# Antibody Fv designs against a Lactiplantibacillus N-acetyltransferase

Target N-acetyltransferase: MVKSMEFTREAHRFYFNDETGKLAGEITFPAINDDQTWVIEHTFVRDDYGHQGIAGQLTRAVIEAARAEGKHIQPLCTYAKAYFDRHPEAADVLVTSSQSKE

Starting Fv, with each chain numbered sequentially: VH: EVQLQESGPGLVKPSETLSLTCTVSGDSITKYDQNWIRQPPGRALEWMGYISYRGSTEYSLSLRSRITISRDTSKNQYSLRLSSVTAADTAMYYCALYDRSSLAIDYWGQGTTVTVSS VL: DIVLTQSPSSLSASVGDRVTITCRASESNSNSNSDSLHWFQQKPGKAPKLLIYLVFFLQSGVPSRFSGSGSGTDFTLTISSLQPEDFATYYCQQRSGNTWTFGQGTKLEIK

Here is the predicted structure of the unmutated complex.
């Protein structure tokens, strides 16, 4: 059973806290290329929240925000890279080599 | 402006523990991953390890059994300990910060030389 | 851990020359398809200076004669018109998972 999470958004970060207010998961996506590209640099889900699909939900939140804001994504962290390999339907937001070169 | 300064003994005897401290000014170390990198004379740079912005550590495979990186956030300092040193550990030692917003290790200290000799 | 092999290990060139330095990773980041390859310049007696990050992007203040290219396991640093201040040793660096690795370096000497 996968629970739909609601994440708190900062400019280049989604996160959520546990019931005691301590960080339980986050994804960071600093901007490069004159703010045209978000780099998914770090994905974290605390062990007691593991195996619940939360890292995938964090990644999808970044993809949907990038679509809405006209950004491209360069996956850097291991989870994000694997996510895009498994989800070719998300390829519309990926940085292309011509965009990176320019 | 972020500035880093390495400090510690320049001479360490074989089999003893090398210990260095990096003092950071201009920003909090907790915004960065705090790295140690060394360079033996005339040789390549070698990444040794870091303590992350969250306080977790990662070490290079070759040094993992001998290295400890720790920090004191109240003093804005982090430290390197390398046990059981030999002459092969003679090097210039750099502290350096990984900045998530620039996505690279782009703040470096001047370096300090440590010689391992009887 | 990934091993980065640079070619050549050293070279001599004249002011105005186009210089190309390569970096080859021992394996692709198979758990990651990230192109997390960076280039540093180090002058004698100085700490390394970041030139290019994420294969392509120039660090602030780096002259436009420097450029990077590549993907997968093969990466290139190019200096389009060599200047006297470009005499240095150049290192590639790659992030793999949570660890970092440097190449062995390429020493560039001016004829």
């Amino acid at each position: 059973m996968v629970k739909s999470m609601e994440f708190t958004r900062e400019a280049h970060r989604f996160y959520f806290n546990d019931e005691t207010g301590k960080l339980a998961g986050e994804i960071t996506f600093p901007a490069i290329n004159d703010d045209q590209t978000w780099v998914i640099e770090h994905t974290f889900v605390r062990d007691d929240y593991g195996h619940q699909g939360i890292a995938g939900q964090l990644t999808r939140a970044v993809i949907e925000a990038a679509r809405a804001e006209g950004k491209h994504i360069q996956p850097l962290c291991t989870y994000a890279k694997a996510y895009f390999d498994r989800h070719p339907e998300a390829a519309d937001v990926l940085v292309t080599s011509s965009q990176s070169k320019e | 402006e972020v500035q880093l300064q390495e400090s510690g003994p320049g001479l360490v005897k074989p089999s003893e523990t090398l210990s260095l401290t990096c003092t950071v000014s201009g920003d909090s170390i907790t915004k960065y991953d705090q790295n140690w990198i060394r360079q033996p004379p005339g040789r390549a740079l070698e990444w040794m390890g870091y303590i992350s912005y969250r306080g977790s550590t990662e070490y290079s495979l070759s040094l993992r059994s001998r290295i400890t990186i720790s920090r004191d956030t109240s003093k804005n300092q982090y430290s390197l300990r390398l046990s059981s040193v030999t002459a092969a550990d003679t090097a210039m030692y750099y502290c350096a910060l990984y900045d998530r917003s620039s996505l690279a290790i782009d703040y470096w200290g001047q370096g300090t030389t440590v010689t391992v000799s009887s | 851990d990934i091993v980065l092999t640079q070619s050549p290990s050293s070279l001599s060139a004249s002011v105005g020359d186009r210089v190309t330095i390569t970096c080859r990773a021992s394996e692709s980041n198979s758990n990651s398809n990230s192109d997390s390859l960076h280039w540093f310049q180090q002058k004698p007696g100085k700490a390394p200076k970041l030139l290019i990050y994420l294969v392509f992007f120039l660090q602030s203040g780096v002259p436009s004669r420097f450029s990077g290219s590549g993907s997968g396991t093969d990466f290139t640093l190019t200096i389009s018109s060599l200047q006297p201040e470009d005499f240095a040793t150049y290192y590639c660096q790659q992030r793999s998972g949570n660890t970092w690795t440097f190449g062995q370096g390429t020493k560039l000497e001016i004829k």

All structures and binding effects described here were computed, not measured.

## Light CDR-L1 and the heavy-chain loops

Trial 1, light S34Q/D35N, greatly weakened predicted binding. In CDR-L1, light S34 had grazed target K81, and light D35 had grazed target Q74 and K81. The variant could not be placed reliably. Removing a negative charge near a lysine may have mattered, but such faint contacts hardly explained the loss. The starting design remained the reference.

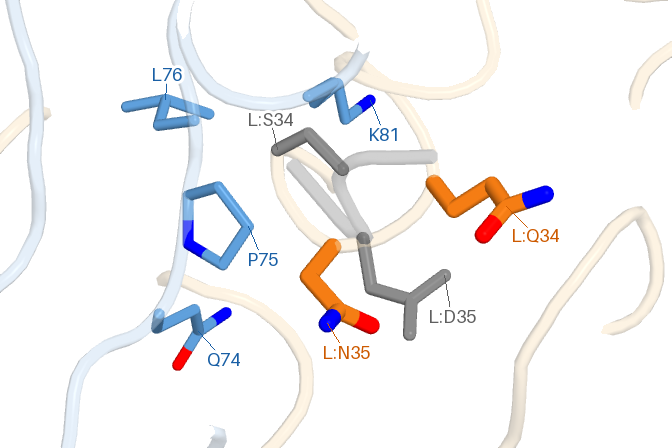
Light S34Q/D35N on the earlier pose near target Q74, L76 and K81, with old side chains gray, new ones orange and target residues blue. Here and below, any dashes link polar atoms that lie close in one sampled model; only those that persist from model to model count as bonds in the text.

In trial 2, heavy Y53R/R100Y with light S34R/Y53F, computed affinity fell sharply. Heavy Y53 in CDR-H2 had hydrogen-bonded to target E26 and H42, and heavy R100 in CDR-H3 had lain against target E41. Light S34 and framework residue light Y53 had only brushed target K81 and I32, respectively. No dependable pose emerged. Taking a positive charge away from the glutamate and adding one near the lysine were both plausible costs.

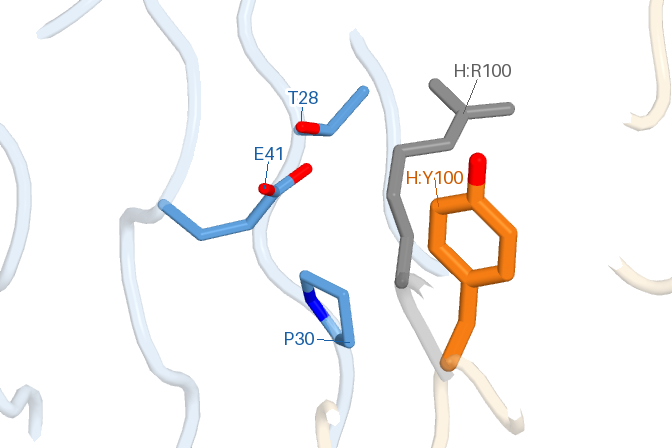
Heavy R100Y beside target T28, P30 and E41.

Trial 3, heavy R100H/L103W with light S36E/F56S, seemed to hurt binding badly in the model. Besides the arginine at target E41, it altered heavy L103, which had rested on target P30, V39 and E41. Light S36 had skimmed target L76, and light F56 in CDR-L2 had leaned on target S100. With the pose now uncertain, crowding by tryptophan and a charge beside the target's leucine were only possible explanations.

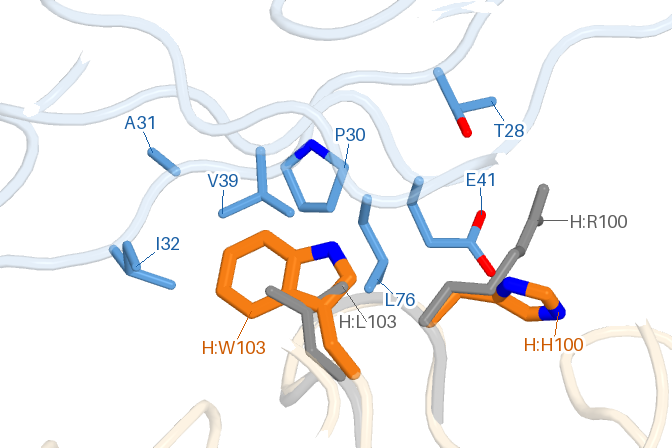
Heavy L103W/R100H on the earlier pose, near target P30, I32, V39 and E41.

## Heavy 103 and the surface around target L76

After heavy L103F with light S34F in trial 4, predicted affinity was level with the reference. Heavy F103 kept the leucine's contacts and extended to target I32 and L76, a nonpolar surface suited to a phenyl ring. Light F34 only grazed target L76 and K81. The pose shifted, bringing light F56 against target S97 and light F57 against target T37 and V95. Meanwhile, heavy Y53 lost its hydrogen bonds and heavy R54 left target F44, so gains and losses may have cancelled.

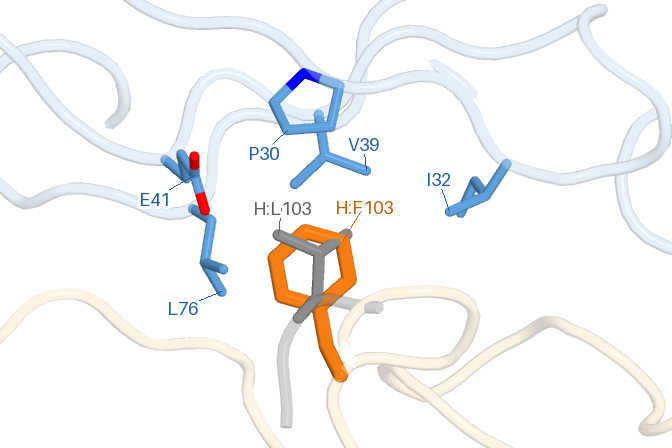
Heavy L103F among target P30, I32, V39, E41 and L76.

Trial 5, heavy L103F with light S36Q, probably left binding unchanged, according to the model. The phenylalanine made the same broad contact, and the longer light Q36 settled against target L76. Again the pose moved and the CDR-H2 contacts were lost. In exchange, light D35 formed a salt bridge with target K81, light Y53 met target I32, and light F56 reached target S97.

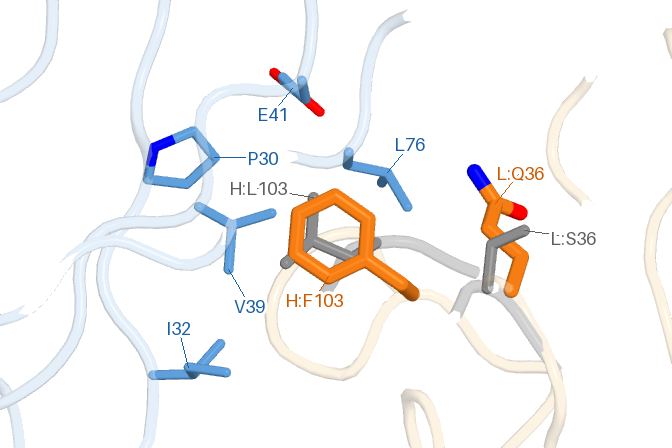
Heavy L103F and light S36Q with target P30, I32, V39, E41 and L76.

With light S34W/F56L applied in trial 6, binding was expected to be maintained. Light W34 reached target V95, whereas the serine had barely met target K81. Light L56 gave up the ring's contact with target S100 and only brushed target K101, and light R95 lost its hydrogen bond to the backbone of target E41. The new nonpolar contact may have offset those losses. The reference was still the starting design.

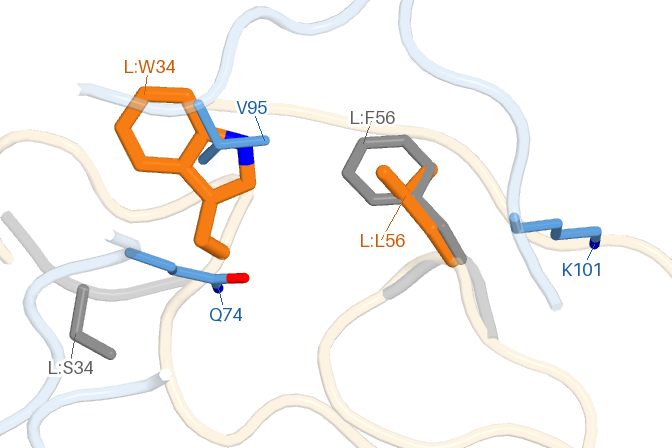
Light S34W/F56L near target Q74, V95 and K101, with the old binder laid onto the new pose.

Trial 7, heavy L103F with light S32Y, strengthened predicted binding. Heavy F103 again spanned target P30, I32, V39, E41 and L76. Light S32 had skimmed target T78 and K81, while the tyrosine lay against target L76. The shifted pose gave up the same CDR-H2 contacts but gained the light D35 salt bridge to target K81, light Y53 packing against target I32, and a backbone hydrogen bond between light L54 and target Q74.

Since heavy L103F had been neutral with other partners, the gain seemed to depend on the combination, perhaps through fuller burial of target L76. Both replacements were carried into the new reference.

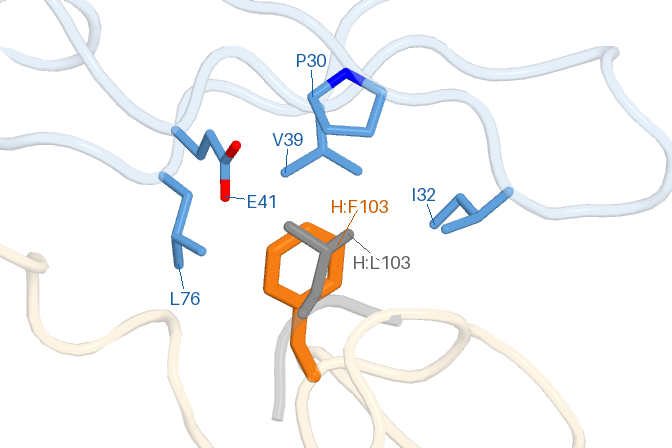
Heavy L103F against target P30, I32, V39, E41 and L76.

## Light 32, CDR-L2 and the tip of CDR-H3

Following light Y32W/L54I in trial 8, modelled affinity dropped steeply. Both original residues had contacted target L76, and light L54 had also rested on target V39 and hydrogen-bonded to target Q74. The new complex was too uncertain to read. A larger ring and a side chain branched close to the backbone may have fitted this shared surface poorly.

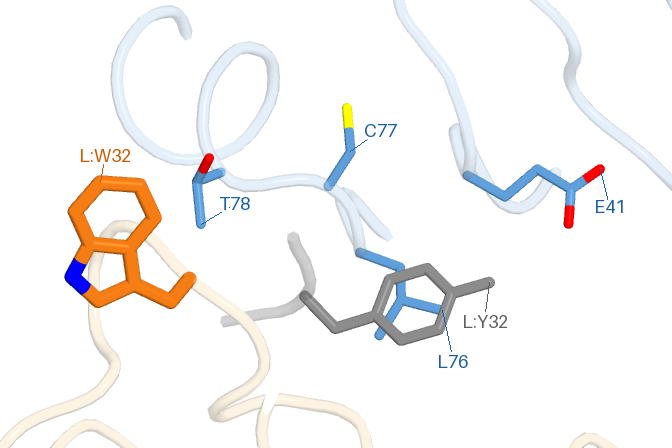
Light Y32W on the earlier pose, near target L76, C77 and T78.

Trial 9, light Y32N/F56Q, looked neutral in the prediction. Light N32 traded target L76 for contact with target C77 and a hydrogen bond to target T78. Light F56 had covered target Q74, V95, T96 and S97 and made a backbone hydrogen bond with target S100, but glutamine retained only faint contact. Light S34 gained a hydrogen bond to target K81, while light L54 lost its bond to target Q74. Polar contacts in CDR-L1 apparently compensated for a looser CDR-L2.

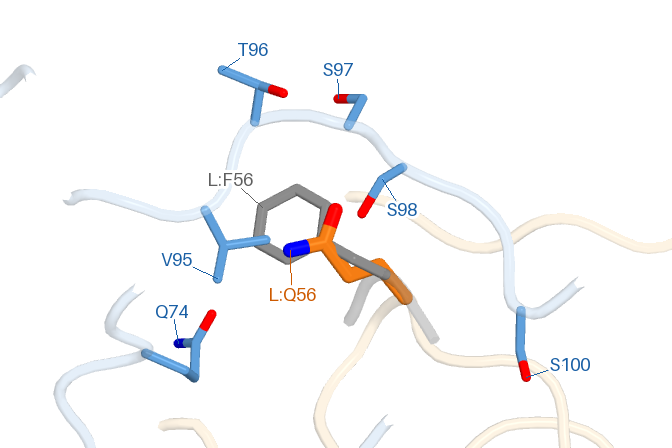
Light F56Q beside target Q74, V95, T96, S97 and S100.

After heavy S101P with light Y32I in trial 10, the binder showed a loss of predicted affinity. Proline grazed target I32 just as serine had. Light I32 left target L76 and barely reached target K81. Unlike asparagine, it offered no side-chain hydrogen bond in return, although proline's constraint on CDR-H3 could also have been responsible.

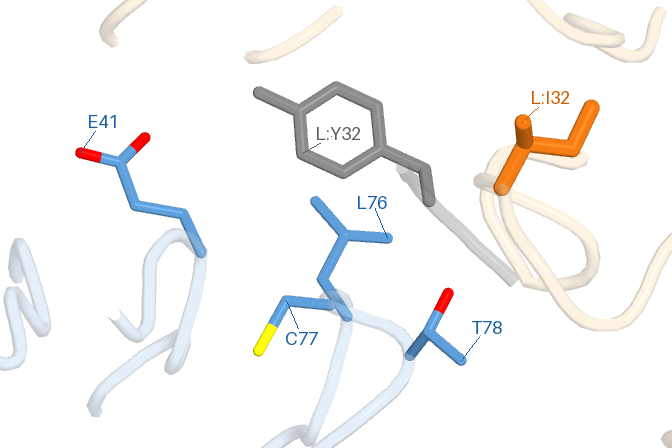
Light Y32I near target L76, C77 and T78.

Trial 11, heavy S101Y with light F57L, was predicted to compromise binding severely. Heavy S101 had only skimmed target I32, but light F57 had contacted target I32, N33, T37, Q74, V95 and S100. No trustworthy pose remained. Leucine may have been too small to bridge those residues, or tyrosine too bulky for the CDR-H3 tip.

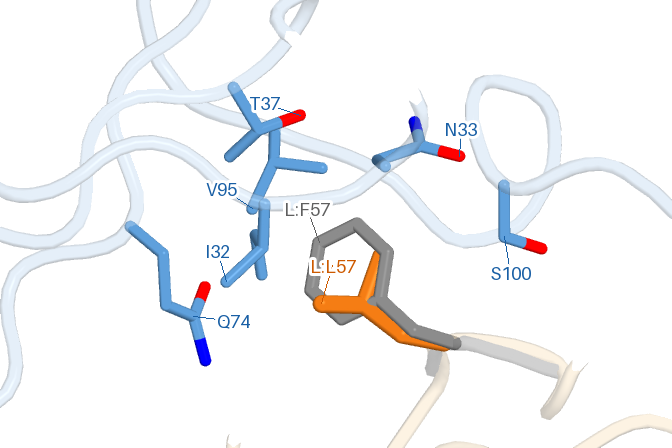
Light F57L on the earlier pose, among target I32, N33, T37, Q74, V95 and S100.

With light L54Y/L58F in trial 12, computed binding was greatly reduced. Light L54 had sat against target V39 and L76, whereas light L58 had no persistent contact. The model could not settle on a placement. As in trial 8, altering light L54 accompanied a large loss, suggesting a close fit for leucine, though neither trial changed it alone.

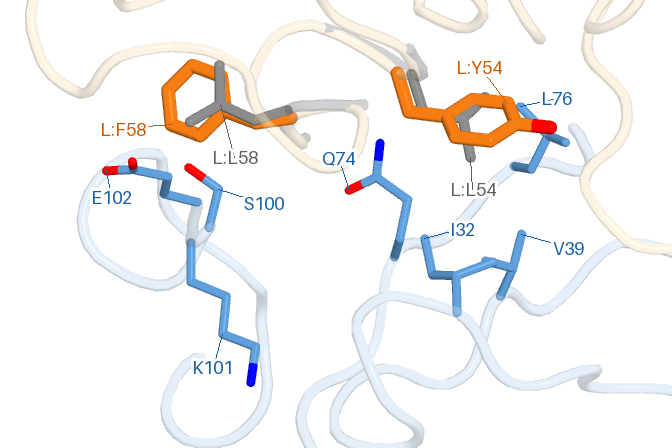
Light L54Y/L58F on the earlier pose, near target V39, Q74, L76, S100 and K101.

Trial 13, heavy S102T with light Y32S/S36Q/F56M, strengthened binding in the model. Heavy T102 brushed target I32, which serine had not steadily reached. Light 32 returned to serine and left the target, while light Q36 now lay against target L76, perhaps taking over the tyrosine's role. Light M56 covered less surface than phenylalanine but kept target V95 and the backbone hydrogen bond with target S100.

Elsewhere, heavy R100 met target P30, light Y53 hydrogen-bonded to the backbone of target N33, and light L58 made a backbone-to-backbone bond with target S100. Light L54 lost its bond to target Q74. Flexible methionine may have let CDR-L2 seat better, but no replacement was isolated. All four were carried forward as the reference.

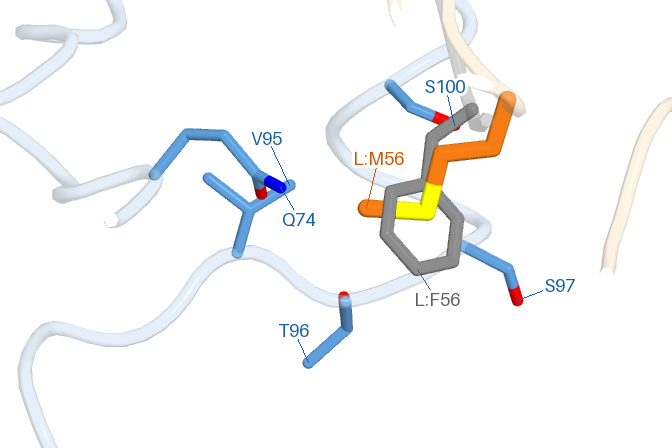
Light F56M beside target Q74, V95, T96, S97 and S100.

## The light-chain contacts and CDR-H3

Following light D35W/F57L in trial 14, predicted affinity decreased heavily. Tryptophan removed the charge behind the salt bridge from light D35 to target K81, and leucine replaced the broadly contacting ring of light F57. The pose became unreliable. Both positions had been changed in earlier large losses, so either could have caused this one.

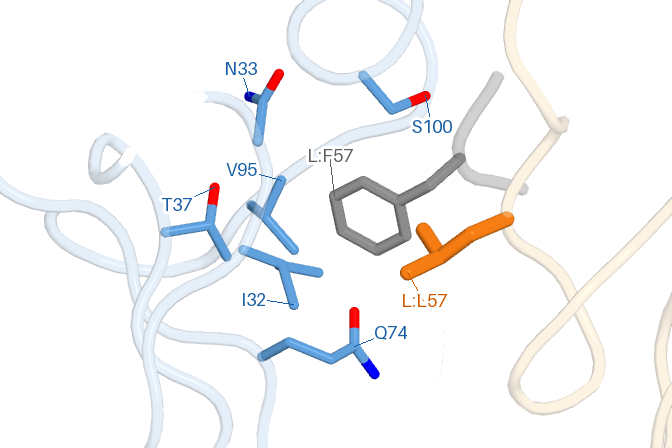
Light F57L among target I32, N33, T37, Q74, V95 and S100.

Trial 15, heavy S101F/F103H with light Q36I/M56V, appeared very damaging to modelled binding. Heavy S101 had grazed target A31, I32 and N33, and heavy F103 had filled the neighbouring, largely nonpolar patch. Light Q36 and M56 had rested on target L76 and V95, respectively. No convincing pose was found. Histidine's polarity, extra bulk at heavy 101 and the shorter reach of the branched light-chain residues were all possible causes.

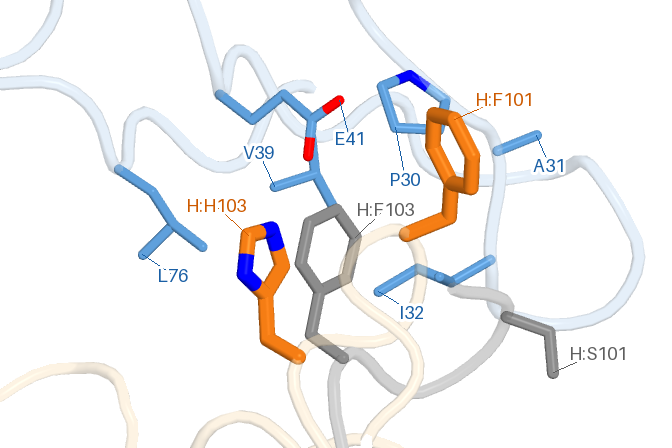
Heavy F103H/S101F near target P30, A31, I32, V39, E41 and L76.

After light N31Q/Q36Y in trial 16, the binder showed a large computed loss against the reference. Light Q31 lost the asparagine's faint contact with target T78, while light Y36 still lay against target L76. Light N33 gained contact with that leucine and hydrogen bonds to its backbone and to target K81. However, heavy R100 left target P30, and light L58 lost its backbone bond with target S100. This exchange did not readily explain so large a drop.

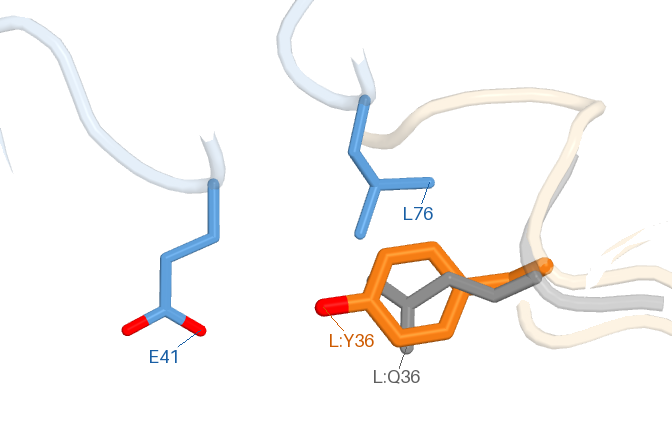
Light Q36Y near target E41 and L76.

Trial 17, heavy D99S with light S34G, was predicted to improve binding. Neither residue at heavy 99 contacted the target steadily, and light G34 grazed target L76 where serine had grazed target K81. These contacts did not account for the gain. Glycine may have eased the CDR-L1 conformation, or removing an aspartate may have helped CDR-H3 approach target E41. Both replacements were kept.

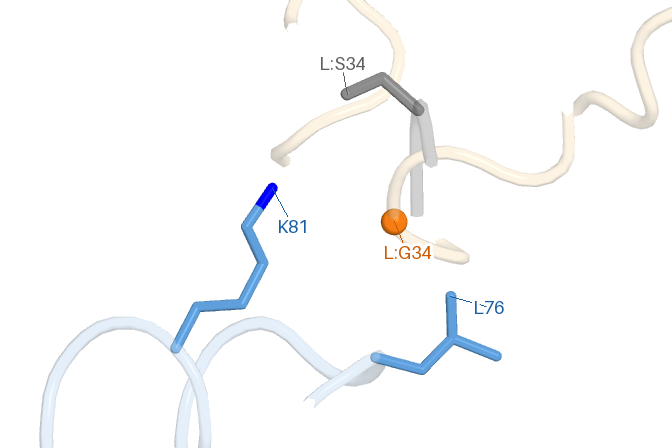
Light S34G near target L76 and K81.

## The whole interface

The trial 17 design was the best overall, carrying heavy D99S/S102T/L103F and light S34G/S36Q/F56M. Its predicted binding was far better than that of the starting design, and its interface was modelled with moderate confidence.

Final Fv: VH: EVQLQESGPGLVKPSETLSLTCTVSGDSITKYDQNWIRQPPGRALEWMGYISYRGSTEYSLSLRSRITISRDTSKNQYSLRLSSVTAADTAMYYCALYSRSTFAIDYWGQGTTVTVSS VL: DIVLTQSPSSLSASVGDRVTITCRASESNSNSNGDQLHWFQQKPGKAPKLLIYLVMFLQSGVPSRFSGSGSGTDFTLTISSLQPEDFATYYCQQRSGNTWTFGQGTKLEIK

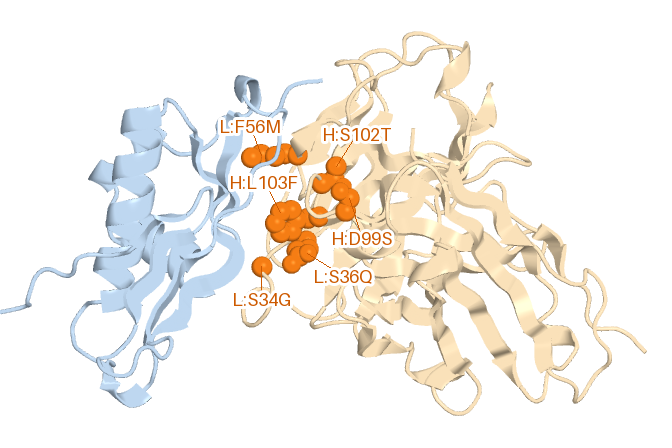
The final complex, with the target pale blue, the binder pale orange and side chains that differ from the start as orange spheres.

The predictions favored an interface carried by CDR-H3 and the light chain, even at the expense of the original CDR-H2 contacts. At its centre they favored phenylalanine at heavy 103, across target P30, I32, V39, E41 and L76. Light L54 added nonpolar contact with target V39, and light Q36 had the reach to cover target L76. Two salt bridges flanked this patch, from heavy R100 to target E41 and from light D35 to target K81.

Around CDR-L2, they favored the aromatic light F57 between target I32 and V95, with light Y53 packing against target I32 and hydrogen-bonding to the backbone of target N33. Light M56 met target V95 and S100, and light L58 met target K101. Light 32, 34 and 56 accepted varied side chains in suitable combinations, and the best design had small residues at light 32 and 34.

The predictions disfavored variants that removed either salt-bridging charge, shrank light F57, replaced light L54, or put tryptophan or histidine at heavy 103. Rings at heavy 101 and tyrosine at light 36 also appeared only in poorer variants. Every trial combined replacements, so these remained inferences about individual positions.